Scientist: The site on small ribosomal subunit protein uS15 from Synechococcus elongatus mixes exposed hydrophobic side chains with arginines and lysines. How does a minibinder cover the greasy parts while accommodating so much positive charge?

The target is: MSLTQARKQEIFEAYQIHPTDTGSADVQVAVLSERISRLSQHLQQNKKDFASRTGLLRLIGQRKRLLAYILKQDRDRYKALIERLGIRG

The starting binder is: RARRYFRGMSSRLGRLMAELADIIDEQAEKVSDDDSRLALKVLMSLLETAAEASEGAHELFLAVVEFALEFARALGARDAIRGIRRIRRRARRL

A model of the two together, with the target as the first chain:
């Protein structure tokens, strides 16, 4: 499930560490989290959509790898991010 | 435990599907976070789709195996990775 440009901009502004840091891991996790949420909701109404199921699996895997990277760098940064996004675990 | 759906399959491809289902179930018992549980549930649903395919089941299964391997690597689940790689090798020979 893709995001509007306005929503992407909101996420960039909320999660970037510096004004020019549009590719930060925190921003990427936040974008992935929004996409996962929307795609999960879509699948509750469209359970047999094979492409959406594969897409959801890829997004979850991508977020998990980025979170592992953040945790390795800075445990407090990781904890703050998962709390802010409501990610359990 | 393999799901009842896969347990009744007698083909070589069906047995490989059952083996993958067992690995997915085992990983679902080991993970504690909601995201990993959801991903493994989605992965099982993809496998069920491959098992129900009237044509192209082998190609669909090979794709599901690649998704399973990718996610097992994201989990760092070394035993699952080895098992899935063995399944992939056997499936490619069919």

Colleague: It begins with its helices 3 and 4 against the site, and is our first reference, the best design so far. All structures and binding effects here are computed, not measured in a laboratory.

Scientist: Quick check on D33→G with A39→F: predicted gain, loss, or wash?

Colleague: Loss. In the reference, binder D33 forms a salt bridge with target K64, and A39 rests on target I60. The variant has no reliable pose. Lost charge or added bulk could be responsible, but this trial cannot separate them.

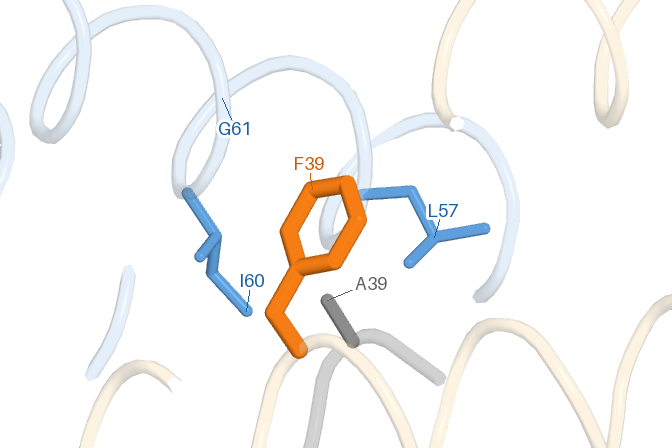
A39→F near target L57, I60 and G61, with the old side chain gray, the new one orange and target residues blue. In every panel, a dashed line is a polar contact in that particular model; the discussion ignores those that don't recur across predictions.

Scientist: What happens to modelled binding if we go with A39→T and L43→Y?

Colleague: It gets much weaker. The original residues cover target I60 and L57. Both replacements are larger and carry a hydroxyl, which may suit that hydrophobic patch poorly, though their placement is uncertain.

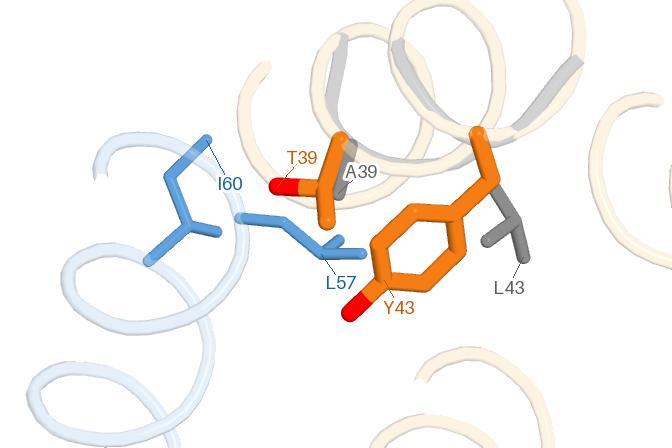
A39→T and L43→Y laid onto the reference pose, beside target L57 and I60.

Scientist: What happens to predicted affinity when L46→Q is introduced?

Colleague: It falls. The leucine touches target F50, R53 and T54. No dependable pose emerges for glutamine, but its amide may lack adequate hydrogen-bond partners in this version of the binder.

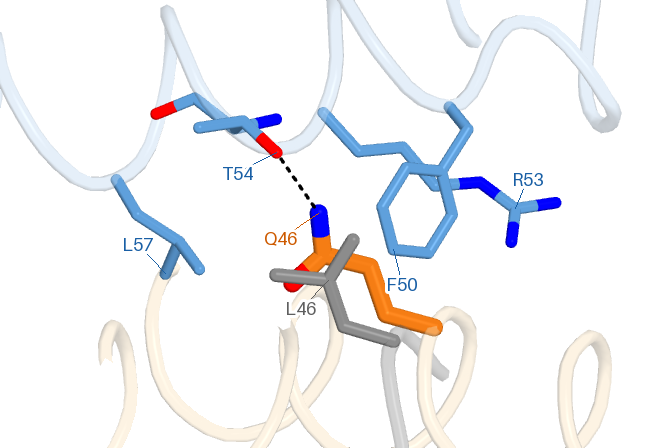
L46→Q with target F50, R53, T54 and L57.

Scientist: If S45→T were the only difference from the reference, would computed binding stay the same?

Colleague: No, it would decrease. Binder S45 hydrogen-bonds to target R53 through both backbone and side chain. Threonine keeps the hydroxyl, so its extra methyl may disturb that geometry, although the pose is unresolved.

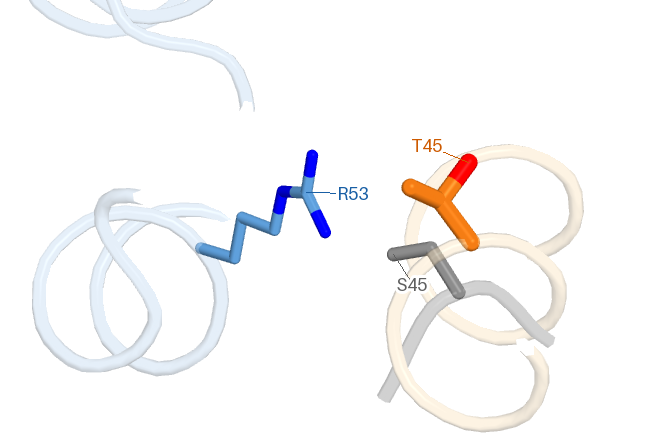
S45→T beside target R53.

Scientist: Up, down, or flat: how does F71→Y affect predicted binding?

Colleague: Down. Binder F71 lies against target L57, I60, G61 and K64. The variant cannot be placed reliably, but burying a hydroxyl there could be costly.

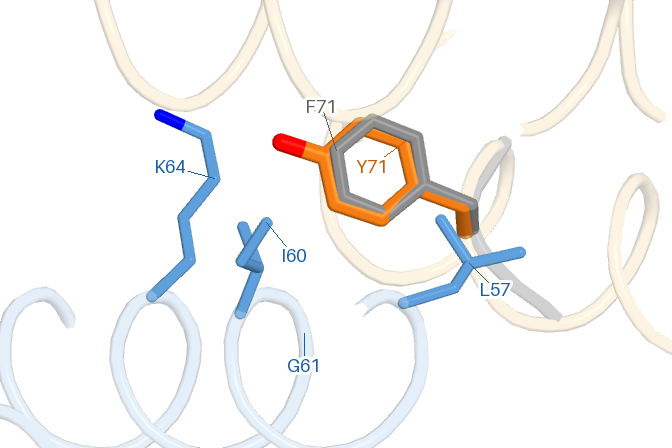
F71→Y with target L57, I60, G61 and K64.

Scientist: Is A39→D a predicted gain, loss, or wash?

Colleague: A large loss. Alanine's methyl meets target I60, and the variant has no convincing pose. Even on a positively charged target, a carboxylate probably pays heavily for shedding water beside a hydrophobic residue.

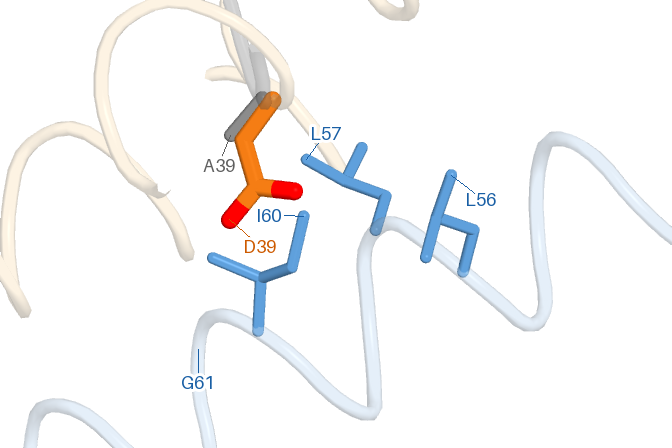
A39→D laid onto the reference pose, near target L56, L57, I60 and G61.

Scientist: What happens to expected binding with F71→V and L75→V?

Colleague: It weakens. Binder F71 spans the target patch from L57 to K64, and binder L75 also touches that lysine. Valines may be too short to reach, but the pose is uncertain and neither edit is tested alone.

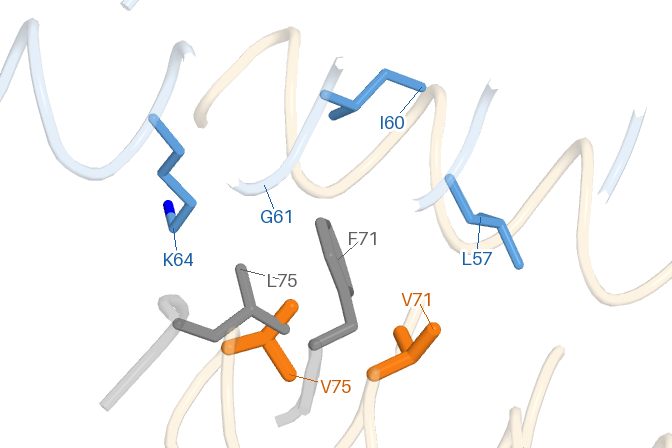
F71→V and L75→V with target L57, I60, G61 and K64.

Scientist: What does introducing V31→E do to predicted affinity?

Colleague: It holds about steady. Neither residue at this loop position makes a lasting target contact, so the charge apparently finds no partner. The starting design remains the reference.

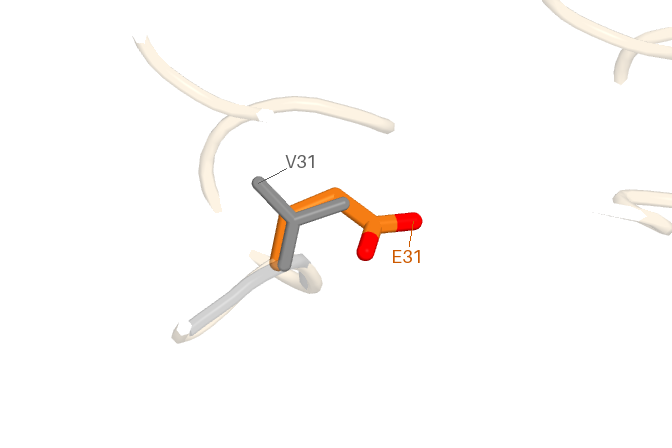
V31→E, with no target residue close enough to draw.

Scientist: With F67→N as the only difference, would modelled binding stay the same?

Colleague: No, it would increase, and the edit is carried forward. Phenylalanine contacts target T54, L57 and R58, while asparagine keeps T54 and L57. Binder V64 now reaches target F50, and binder E70 forms a salt bridge with target R58. Removing the ring may let helix 4 settle more favorably.

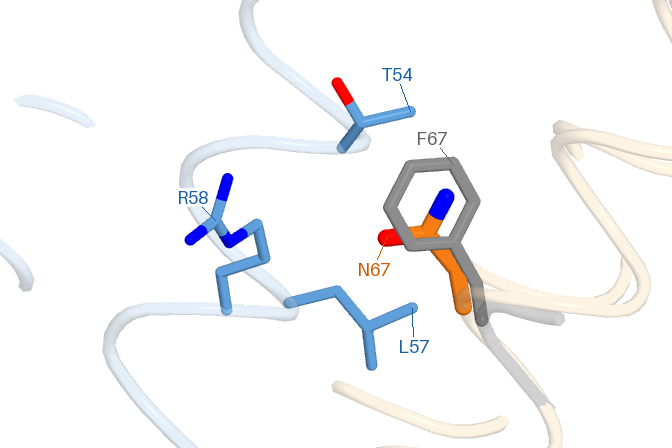
F67→N with target T54, L57 and R58.

Scientist: Up, down, or flat for predicted binding with L46→M?

Colleague: Up, so M46 joins N67 in the reference. Methionine keeps target F50 and R53 but lets go of T54, as does binder N67. Hydrogen bonds to target R53 from binder T49 and the S45 backbone also go. Meanwhile, binder D33 meets target G89, and binder D34 hydrogen-bonds to the backbone of target R88. The flexible side chain may permit a shift that engages the target's tail.

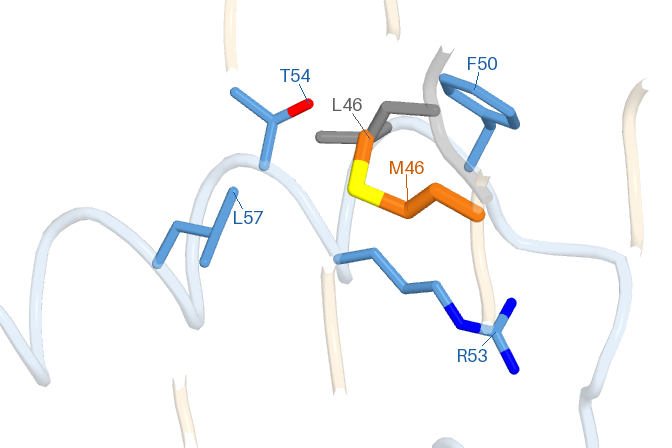
L46→M with target F50, R53, T54 and L57.

Scientist: What happens to computed binding if we go with L38→F?

Colleague: It gets much weaker. The ring keeps leucine's contact with target I60 and adds L56, and the hydrogen bonds to target R53 return. However, binder D33 loses target G89, and binder D34 loses its hydrogen bonds to target R88. The bulk may lever the binder away from the tail.

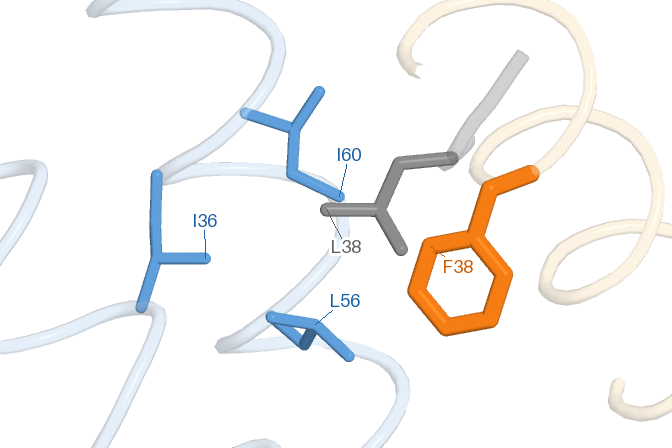
L38→F with target I36, L56 and I60.

Scientist: What happens to predicted affinity when D35→E and T49→M are introduced?

Colleague: It falls sharply. Binder D35 nestles against target I60 and K64, hydrogen-bonds to that lysine's backbone and pairs with target R63. Glutamate keeps only the salt bridge. Methionine adds target K48 and R53 to threonine's contact with F50, but binder D34's hydrogen bonds to the tail vanish. The longer acid may fit poorly, though either edit could be responsible.

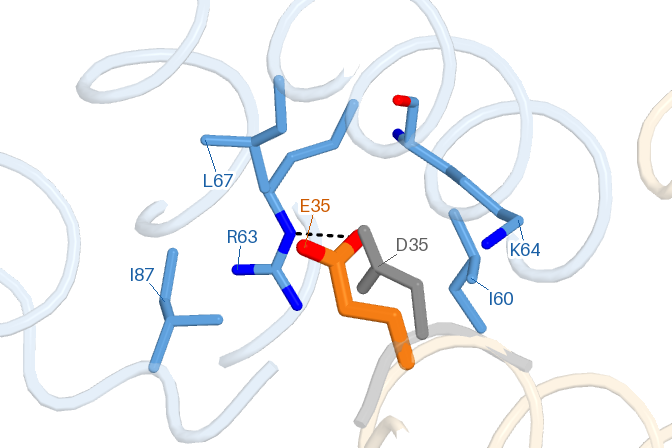
D35→E with target I60, R63, K64, L67 and I87.

Scientist: If L60→S and A63→K were the only differences, would expected binding stay the same?

Colleague: No, it would drop steeply. Both original residues touch target F50, and neither replacement holds a target contact. Binder D34 also loses its grip on target R88. Uncovering the aromatic ring plausibly contributes, despite some contacts gained elsewhere.

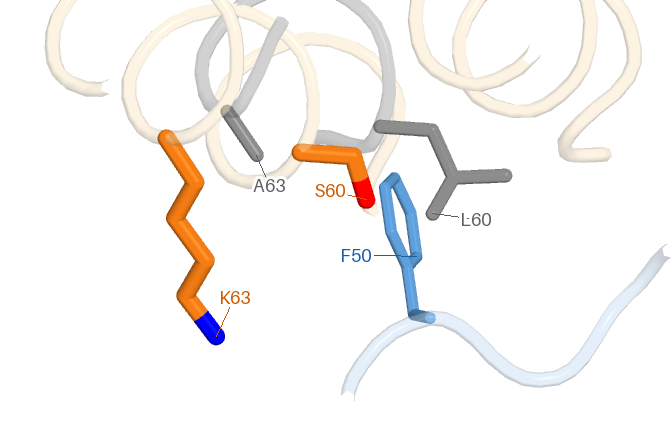
L60→S and A63→K beside target F50.

Scientist: Up, down, or flat: how does L38→Y affect modelled binding?

Colleague: Far down. Tyrosine retains target I60, adds L56 and hydrogen-bonds to target S40, yet binder D34 disengages from target R88. As with phenylalanine, a ring here seems to gain local contacts at the tail's expense.

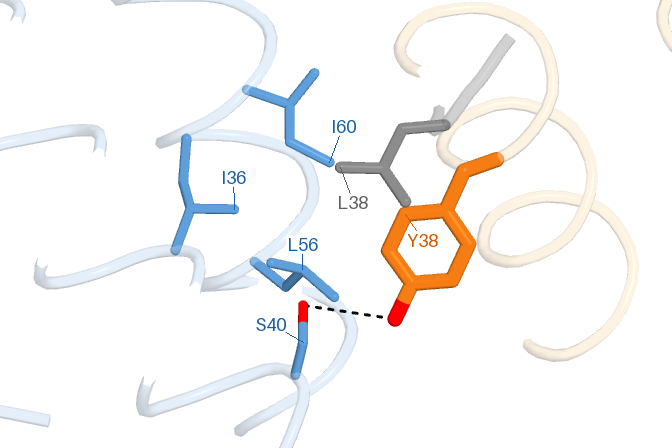
L38→Y with target I36, S40, L56 and I60.

Scientist: Quick check on V42→K with L43→S: predicted gain, loss, or wash?

Colleague: A large loss. Binder V42 sits against target R53, L56 and L57, and binder L43 against that same L57. There is no trustworthy new pose, but lysine would bring positive charge near an arginine, and serine would remove hydrophobic cover.

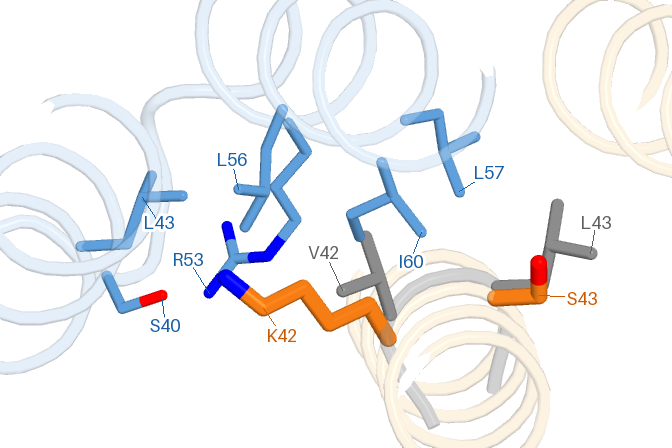
V42→K and L43→S laid onto the reference pose, near target R53, L56, L57 and I60.

Scientist: What happens to computed binding with M46→Y?

Colleague: It gets much weaker. Tyrosine keeps methionine's contacts with target F50 and R53 and adds a hydrogen bond to target T54, but binder A63 and V64 lose touch with target F50. The rigid ring may crowd helix 4 away.

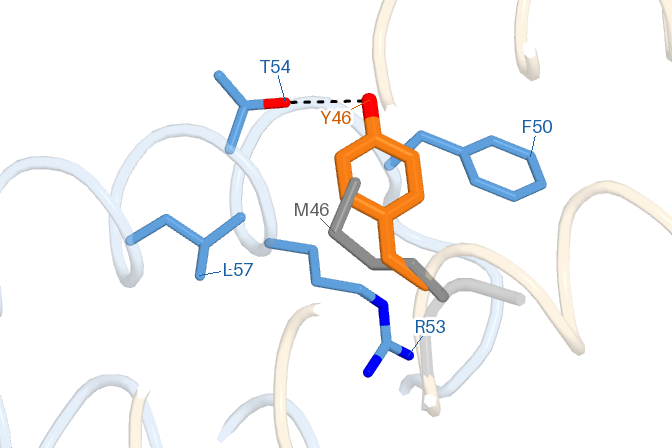
M46→Y with target F50, R53, T54 and L57.

Scientist: What happens to predicted affinity when R37→E and M46→Q are introduced?

Colleague: It rises, and both edits enter the reference. Binder R37 puts a like charge near target R88, whereas glutamate forms a salt bridge with it. Glutamine still touches target F50 and R53, and hydrogen-bonds to target T54 and the F50 backbone. Binder N67 also gains a hydrogen bond to target T54.

Glutamine fares worse than leucine in the starting binder, which has F67. Either N67 gives it more suitable polar surroundings, or the charge reversal outweighs a cost. This trial isolates neither edit.

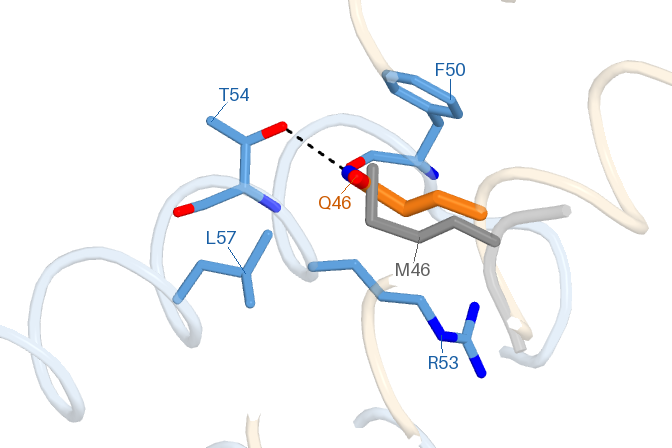
M46→Q with target F50, R53, T54 and L57.

Scientist: Which design ranks best overall?

Colleague: The one carrying R37→E, L46→Q and F67→N. Its predicted binding is far better than the start's, and its interface is modelled with confidence.

Its sequence is: RARRYFRGMSSRLGRLMAELADIIDEQAEKVSDDDSELALKVLMSQLETAAEASEGAHELFLAVVENALEFARALGARDAIRGIRRIRRRARRL

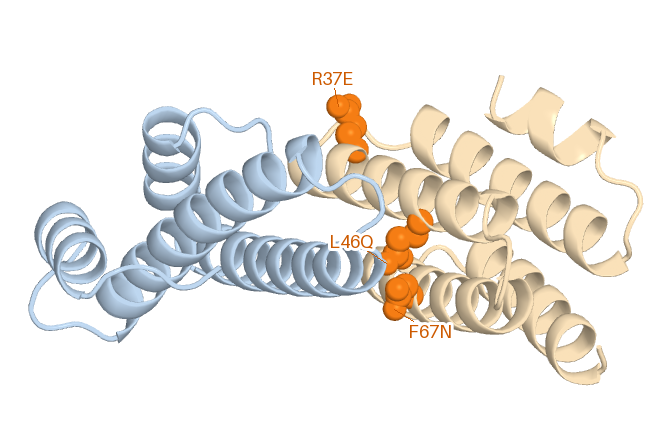
The final complex, with the target pale blue, the binder pale orange and side chains that differ from the start as orange spheres.

Scientist: So what does this target want from a binder?

Colleague: The predictions favor compact hydrophobic side chains in the middle: binder L38, A39, V42 and L43 over target L56, L57 and I60. Binder T49, L60, A63 and V64 cover target F50.

At the edge they favor acids with a definite partner: binder D33 with target K64, D35 with target R63, and D34 and E37 with target R88. Serine suits binder position 45, beside target R53. Near target T54, they favor binder N67, with methionine at 46 or, alongside E37, glutamine.

They disfavor aromatic rings at binder position 38, aspartate at 39, threonine at 45, and tyrosine at 46 or 71. An added local contact is not expected to help when it costs the hold on target F50 or the tail.